The target is 50S ribosomal protein L10 from Croceibacter atlanticus.

Target sequence: MVLNKMKRASIKRSIQKLTTNRVLENHNSKIEKVVCLVDIDVFSTVQELDKFAESLGVKPKDFKVIGYSAQKKTIKTYSGLLFTSTKIGWKGVVKDSEIKDIIEQPTDLLINYYNKDVLGLALLSAKSSAKFKVGLGNVNPQLNDLIIGCDITDINTFKTEMVKYLKVLNKL

Starting binder sequence: SDIYSFEVSVQIDVKKDTSTIIVVVTKTNPDGTEEIVLRILLPAGPADGVTEEQFQEAYDFGANVVEENQ

Structure prediction before any mutation:
């Protein structure tokens, strides 16, 4: 589903407002609830994302994954929570109630596991009220509090670096 | 060969009464293009709250990351 120019502009304005108005607070809270956003058009081995929960010591029930796809064929093979452009309304309203609830619930860590500026992923990243946001390079840097510059296929390096710097920041 | 460098800066928002120290570690490729290796935001408190000690700690952190990548 292709967004029209006016709708896309309204979504981009919402992302800009959300990122500009966000204030990173100095929290010492434990990381217990984690959300991971993933571009399943680029990262197909989504089962490997469980490594993040394991390394963070987070219970499976407290680790939520939302996949994004722009391709119809990828949708046929993905069985998890799926976000697509058809679920985005004007001004960036999220039209899927389960995804909306996950993004709006209190969250300790958001993992932005994508390496391109995809509008739908950027929208969810910006709307998330997560206390701390970590992601890959080559995306809008305003979406993350910690950027780890590694290849998206090298999930072990991302995991190791993420845990290392979360400990440095006293968040683990 | 790649060249690693780092930068420490301070962002002040008077309206929100906040200050943030930003550490960016960059890899410069032989063709002159740059890639972010690490970017981290360190909340420092109110707008006037950045101390020399906090800045020095961020500087030492950035320098250590560069050393680890070489």
């Amino acid at each position: 589903m292709v967004l029209n120019k006016m709708k896309r502009a309204s979504i981009k304005r919402s992302i800009q407002k959300l990122t500009t108005n966000r204030v990173l607070e100095n929290h010492n809270s434990k990381i217990e609830k984690v959300v991971c956003l993933v571009d399943i058009d680029v990262f197909s081995t989504v089962q490997e994302l469980d490594k993040f929960a394991e390394s963070l010591g987070v219970k499976p029930k407290d680790f939520k994954v939302i996949g994004y796809s722009a391709q119809k064929k990828t949708i046929k093979t993905y069985s998890g929570l799926l976000f697509t452009s058809t679920k985005i309304g004007w001004k960036g309203v999220v039209k899927d109630s389960e995804i909306k609830d996950i993004i709006e619930q209190p969250t300790d860590l958001l993992i932005n596991y994508y390496n391109k500026d995809v509008l739908g992923l950027a929208l969810l990243s910006a709307k998330s009220s997560a206390k701390f946001k970590v992601g890959l390079g080559n995306v809008n840097p305003q979406l993350n509090d910690l950027i780890i510059g590694c290849d998206i296929t090298d999930i072990n390096t991302f995991k190791t670096e993420m845990v290392k710097y979360l400990k440095v920041l006293n968040k683990l | 060969s790649d060249i690693y460098s780092f930068e420490v800066s301070v962002q002040i928002d008077v309206k929100k009464d906040t200050s943030t120290i930003i550490v960016v570690v960059t890899k410069t490729n032989p063709d002159g293009t740059e890639e972010i290796v690490l970017r981290i935001l360190l909340p420092a408190g109110p707008a006037d709250g950045v101390t020399e000690e906090q800045f020095q700690e961020a500087y030492d952190f950035g320098a250590n990351v560069v050393e680890e990548n070489q």

All structures and binding outcomes here are computational predictions, and none has been measured.

## Glu7 to lysine

Q: What does p.Glu7Lys, a charge reversal in the binder's first strand, do?

A: It is predicted to be severely damaging relative to the parent, the best design so far, which here is the starting binder. Glu7 has no stable contact with the target, yet with lysine the binder can no longer be placed reliably. Direct contacts do not explain this, and Glu7 stays.

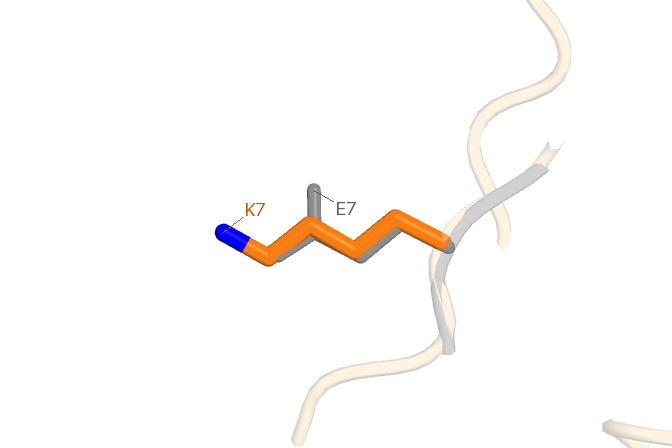
Binder substitution p.Glu7Lys, with the old side chain gray and the new one orange; target residues, blue in close-ups, are too distant to appear. Only one of the repeated predictions is pictured each time, with dashes for its possible hydrogen bonds; the discussion ignores those that don't recur across predictions.

## Arg39 to isoleucine

Q: How does p.Arg39Ile fare in the binder's third strand?

A: This variant is predicted to be damaging. Both residues rest against target Ile147 and share a backbone hydrogen bond with it, but only arginine reaches target Pro141, touching it and hydrogen bonding to its backbone. Binder Leu41 also stops packing against target Asp145. Isoleucine probably lacks the reach and polar tip this site favors, so Arg39 remains.

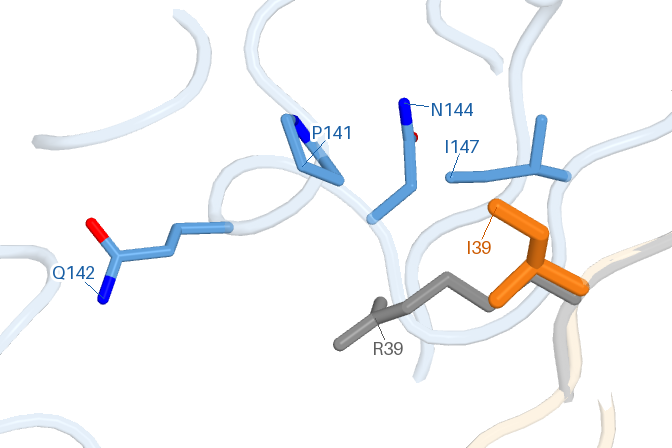
Binder p.Arg39Ile with target Pro141, Gln142, Asn144 and Ile147.

## Ile36 to leucine

Q: What follows from p.Ile36Leu, earlier in the same strand?

A: The substitution is predicted to be advantageous. Either isomer lies against target Ile147, but leucine branches farther from the backbone and may fit more comfortably. Elsewhere, binder Leu38 gains contact with target Leu146, binder Lys16 moves its hydrogen bond from the backbone of target Asn21 to that of Arg22, and binder Arg39 stops packing against target Pro141. Leu36 joins the parent.

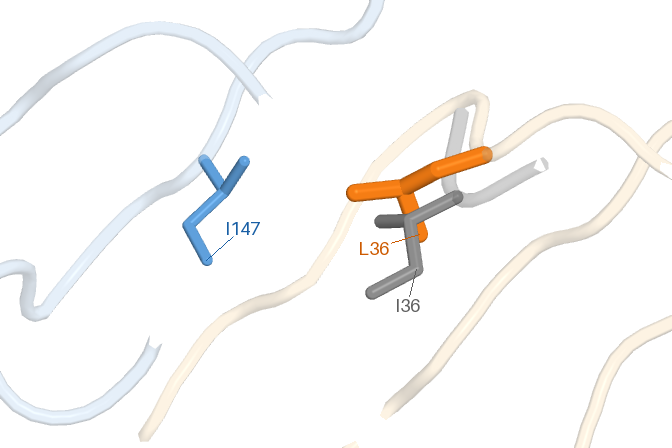
Binder p.Ile36Leu beside target Ile147.

## Asn69 to lysine

Q: What happens with p.Asn69Lys, near the end of the binder's helix?

A: It is predicted to be strongly advantageous. Asparagine has no lasting partner on the target, whereas the longer, positively charged lysine forms a salt bridge with target Glu161. It also sits near the positive charge of target Lys164, but the attraction appears to outweigh that repulsion. Lys69 is carried forward.

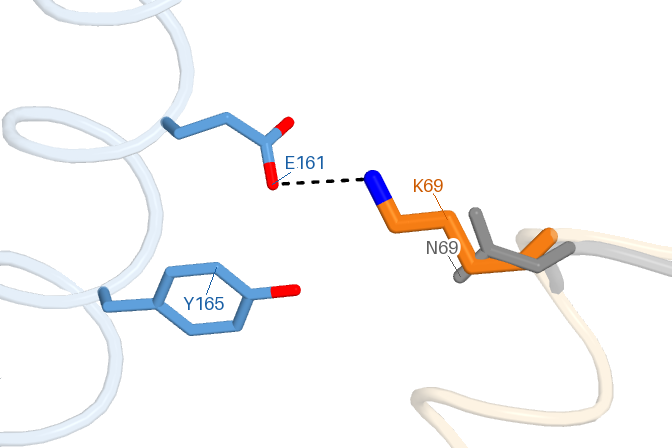
Binder p.Asn69Lys with target Glu161 and Tyr165.

## Phe61 to tyrosine

Q: How does the binder's helix respond to the extra hydroxyl of p.Phe61Tyr?

A: The change is predicted to be highly damaging. Phenylalanine contacts both Tyr165 and Val168 on a target helix, while tyrosine keeps only Val168. A hydroxyl is costly to bury without a partner, which may push the ring out of position. The parent keeps Phe61.

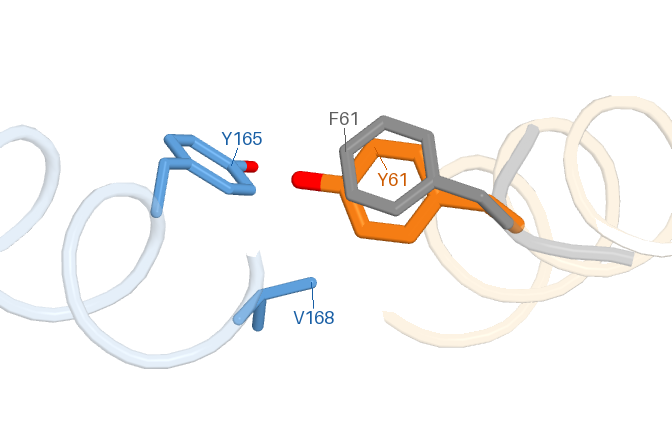
Binder p.Phe61Tyr with target Tyr165 and Val168.

## Lys69 to tyrosine

Q: What is the effect of p.Lys69Tyr in the binder's helix?

A: A strongly damaging effect is predicted. Tyrosine still reaches target Glu161, but offers a hydrogen bond in place of the salt bridge. Both neutral residues tried here, asparagine and tyrosine, fall far behind lysine, suggesting that the charge matters. Lys69 stays.

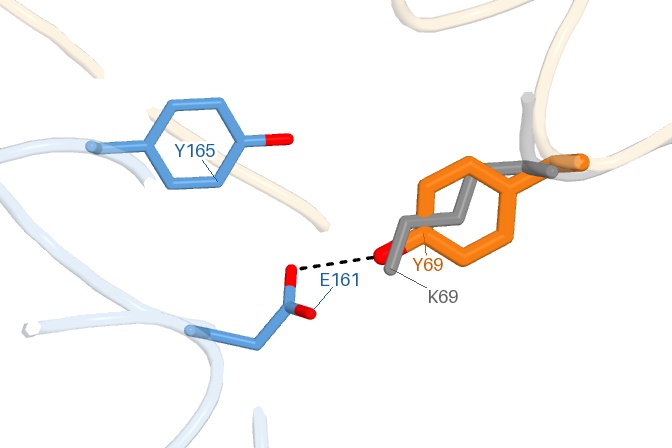
Binder p.Lys69Tyr alongside target Glu161 and Tyr165.

## Leu38 to glutamine

Q: What does p.Leu38Gln do in the middle of the binder's third strand?

A: It is predicted to be severely damaging. Leucine nestles against target Leu146 and Tyr165, a largely hydrophobic surface that probably suits a polar amide poorly. The variant has no trustworthy bound arrangement, so its contacts cannot be described. Leu38 is retained.

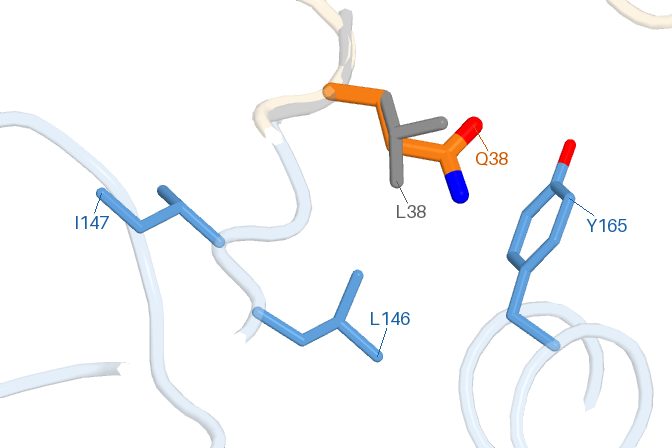
Binder p.Leu38Gln, overlaid on the parent's pose, with target Leu146, Ile147 and Tyr165.

## Leu38 to tyrosine

Q: How does an aromatic side chain, p.Leu38Tyr, fare at that binder position?

A: This too is predicted to be highly damaging. Tyrosine keeps target Tyr165, reaches target Ile148 and Glu161, and hydrogen bonds to the latter, but gives up target Leu146. Binder Lys16 also loses its bond to target Arg22. The new contacts apparently do not compensate for a poorer fit, and the parent is unchanged.

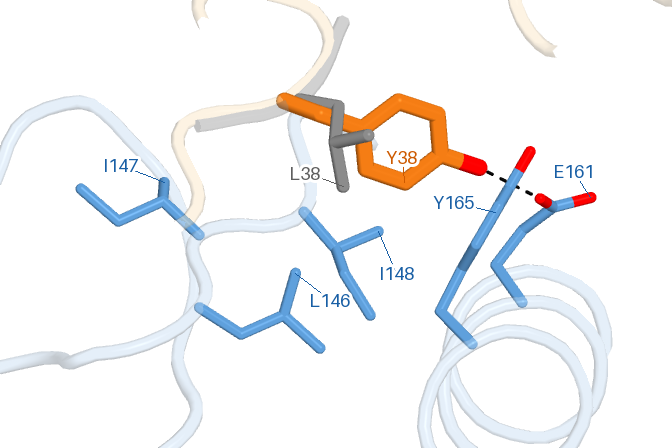
Binder p.Leu38Tyr among target Leu146, Ile147, Ile148, Glu161 and Tyr165.

## Leu38 to phenylalanine

Q: What about p.Leu38Phe, which gives the binder that ring without the hydroxyl?

A: It is predicted to be damaging, though less so than tyrosine. Like leucine, phenylalanine contacts target Leu146 and Tyr165. Binder Arg39 even gains a hydrogen bond to the backbone of target Asn144, and binder Ile40 meets target Phe132. These contacts do not account for the setback, although the ring may be too bulky. Leucine stays.

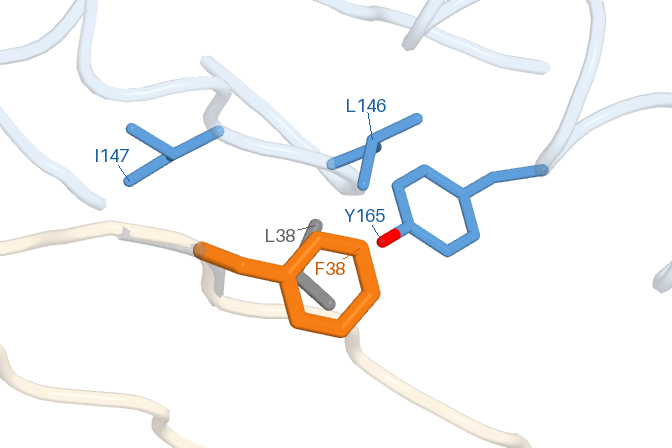
Binder p.Leu38Phe with target Leu146, Ile147 and Tyr165.

## Val65 to tyrosine

Q: What comes of p.Val65Tyr, one helical turn from binder Lys69?

A: The variant is predicted to be strongly damaging. Tyrosine preserves valine's contact with target Tyr165 and adds a hydrogen bond to target Glu161, but binder Lys69 loses its salt bridge to that same glutamate. The larger side chain seems to displace a more valuable interaction, so Val65 remains.

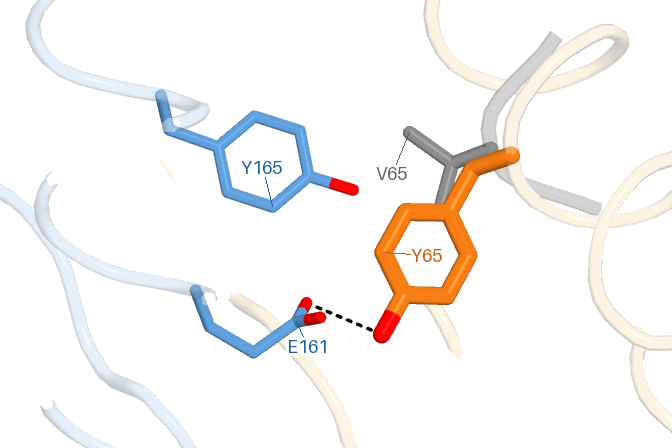
Binder p.Val65Tyr near target Glu161 and Tyr165.

## Arg39 to lysine

Q: How does the charge-preserving p.Arg39Lys affect the binder's third strand?

A: It is predicted to be damaging. Lysine retains both the backbone hydrogen bond and the packing with target Ile147, so the contacts offer no explanation. Positive charge alone appears insufficient to replace arginine, which stays in the parent.

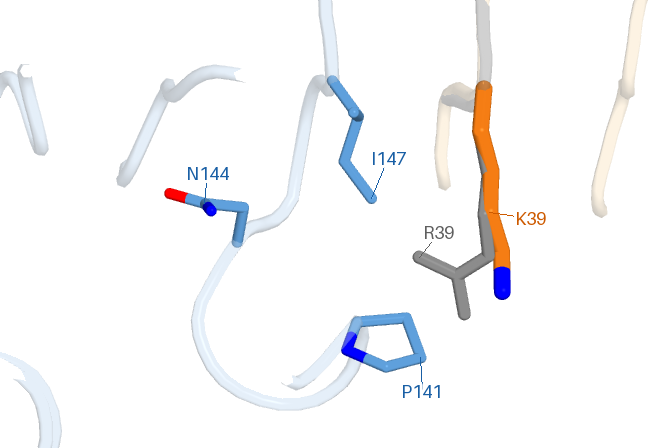
Binder p.Arg39Lys with target Pro141, Asn144 and Ile147.

## Positions 1, 36 and 65

Q: What happens when the binder takes p.Ser1Met, p.Leu36Ile and p.Val65Ile together?

A: The combination is predicted to be damaging. Position 1, in the terminal loop, has no consistent target contact either way, and Ile65 leans on target Tyr165 as valine does. Ile36 only grazes target Ile147 and Gly149, whereas leucine packs against Ile147, and binder Lys16 loses its bond to target Arg22. The earlier preference for Leu36 makes its reversal a plausible contributor, but this variant cannot separate the three. None is kept.

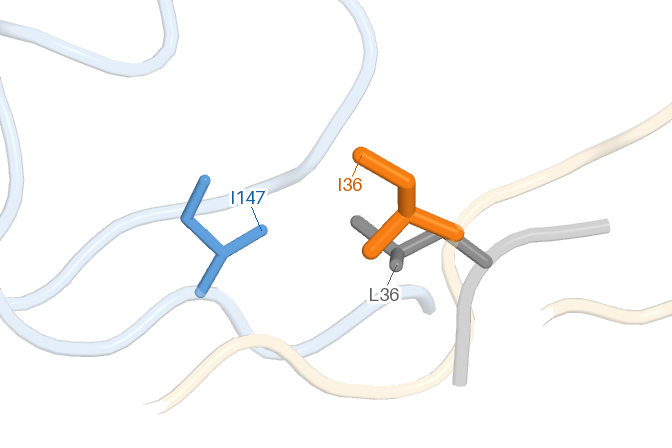
Binder p.Leu36Ile next to target Ile147.

## Positions 18, 37 and 38

Q: How do p.Thr18Met, p.Val37Leu and p.Leu38Phe combine in the binder's second and third strands?

A: Together they are predicted to be severely damaging. Met18 packs against target Val23, which threonine only brushes. Leu37 keeps the backbone hydrogen bond with target Gly149, and Phe38 still meets target Leu146 and Tyr165. Binder Arg39 gains contacts with target Pro141 and Asn144, while binder Lys16 lets go of target Arg22. Phe38 alone is less harmful, so the other substitutions probably add a cost in this setting. The parent stands.

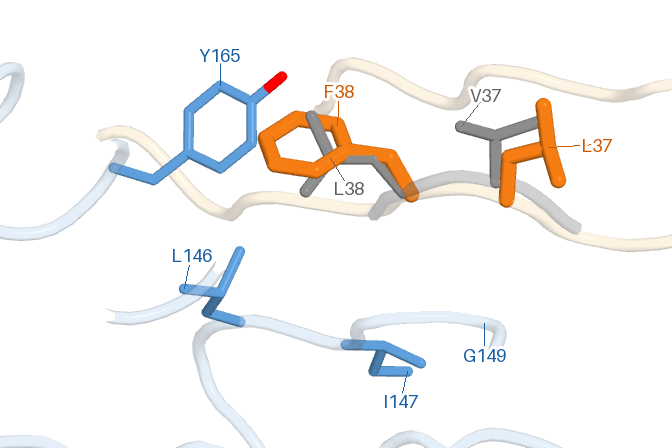
Binder p.Leu38Phe and p.Val37Leu with target Leu146, Ile147, Gly149 and Tyr165.

## Positions 11, 29 and 40

Q: What do p.Gln11Glu, p.Asn29Lys and p.Ile40Leu do, in the binder's first, second and third strands respectively?

A: This set is predicted to be advantageous. Positions 11 and 29 have no persistent target contact before or after, and Leu40 touches target Leu146 and Leu169 just as isoleucine does. Binder Lys16 stops packing against target Asn21 and Val23. A better leucine fit or the altered charges could be responsible, but the contacts do not settle it and no substitution can be credited alone. All three enter the parent.

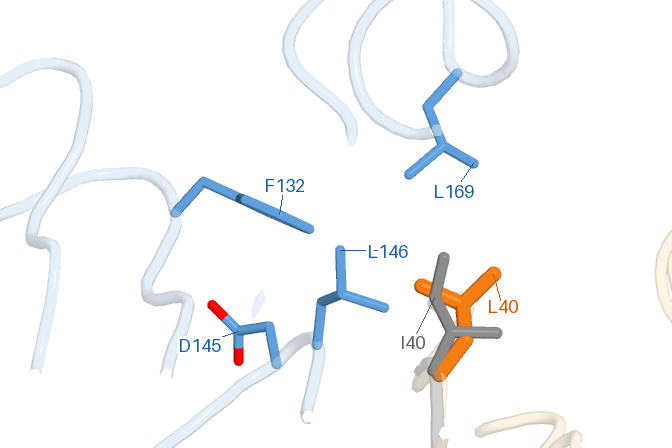
Binder p.Ile40Leu with target Phe132, Asp145, Leu146 and Leu169.

## Leu41 to valine

Q: What does a shorter side chain, p.Leu41Val, do in the binder's third strand?

A: It is predicted to be tolerated, leaving things about level. The backbone hydrogen bond with target Asp145 survives, while packing shifts from that residue to target Leu24, and binder Arg39 regains contact with target Pro141. The backbone may matter more here than the exact side chain. With no clear gain, Leu41 stays.

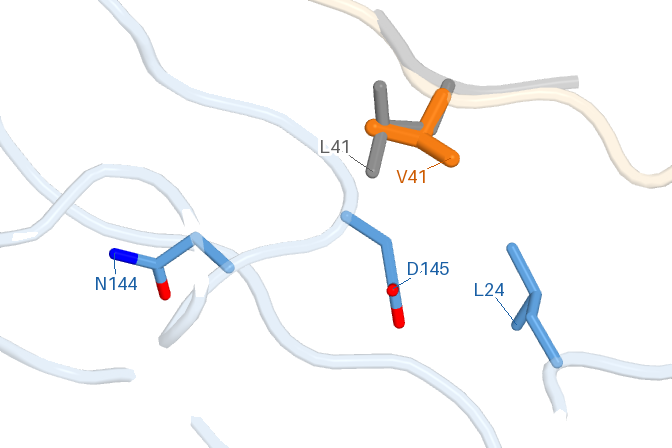
Binder p.Leu41Val with target Leu24, Asn144 and Asp145.

## Val65 to tryptophan

Q: How does p.Val65Trp play out on the binder's helix?

A: It is predicted to be highly damaging. Tryptophan maintains contact with target Tyr165, but binder Lys69 again loses its salt bridge to target Glu161. Seeing the same loss with tyrosine and tryptophan suggests that large rings here crowd out the charge pair. Val65 is retained.

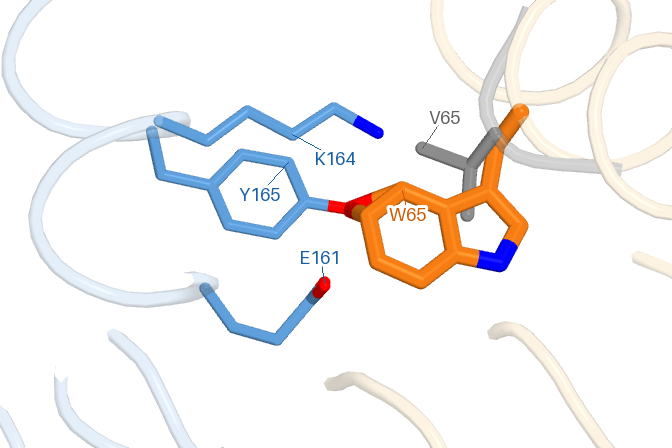
Binder p.Val65Trp with target Glu161, Lys164 and Tyr165.

## What this target wants from a binder

The best design carries p.Gln11Glu, p.Asn29Lys, p.Ile36Leu, p.Ile40Leu and p.Asn69Lys. It is predicted to bind far better than the starting binder, and its interface is modelled with confidence.

Final binder sequence: SDIYSFEVSVEIDVKKDTSTIIVVVTKTKPDGTEELVLRLLLPAGPADGVTEEQFQEAYDFGANVVEEKQ

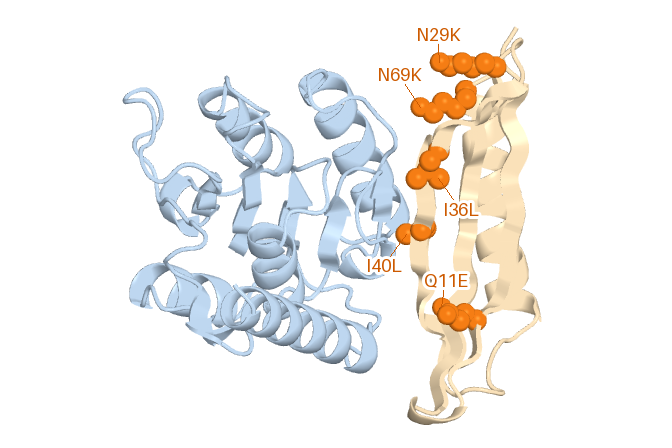
The final complex, with the target pale blue, the binder pale orange and side chains that differ from the start shown as orange spheres.

The predictions favor a binder strand that pairs with the target's backbone, joining binder Val37, Arg39 and Leu41 to target Gly149, Ile147 and Asp145. Along it, leucine is preferred at position 36, against target Ile147, and at 38, against target Tyr165. Leu40 covers target Leu146 and Leu169, although its own benefit is not isolated. Arginine does better than lysine or isoleucine at 39, while 41 accepts leucine or valine. Binder Lys16 and Pro43, neither of them varied, add contacts with the target stretch from Thr20 to Asn26.

On the binder's helix, the predictions favor Phe61 against target Tyr165 and Val168, a compact Val65 against Tyr165, and a positive Lys69 paired with target Glu161. Binder Glu68 supplies a neighboring salt bridge to target Lys164.

The modelled results argue against polar or aromatic residues at binder position 38, a hydroxyl on the ring at 61, large rings at 65, loss of the charge at 69, and lysine at 7. Above all, they favor keeping the hydrophobic fit and the salt bridge to target Glu161 over adding contacts with larger side chains.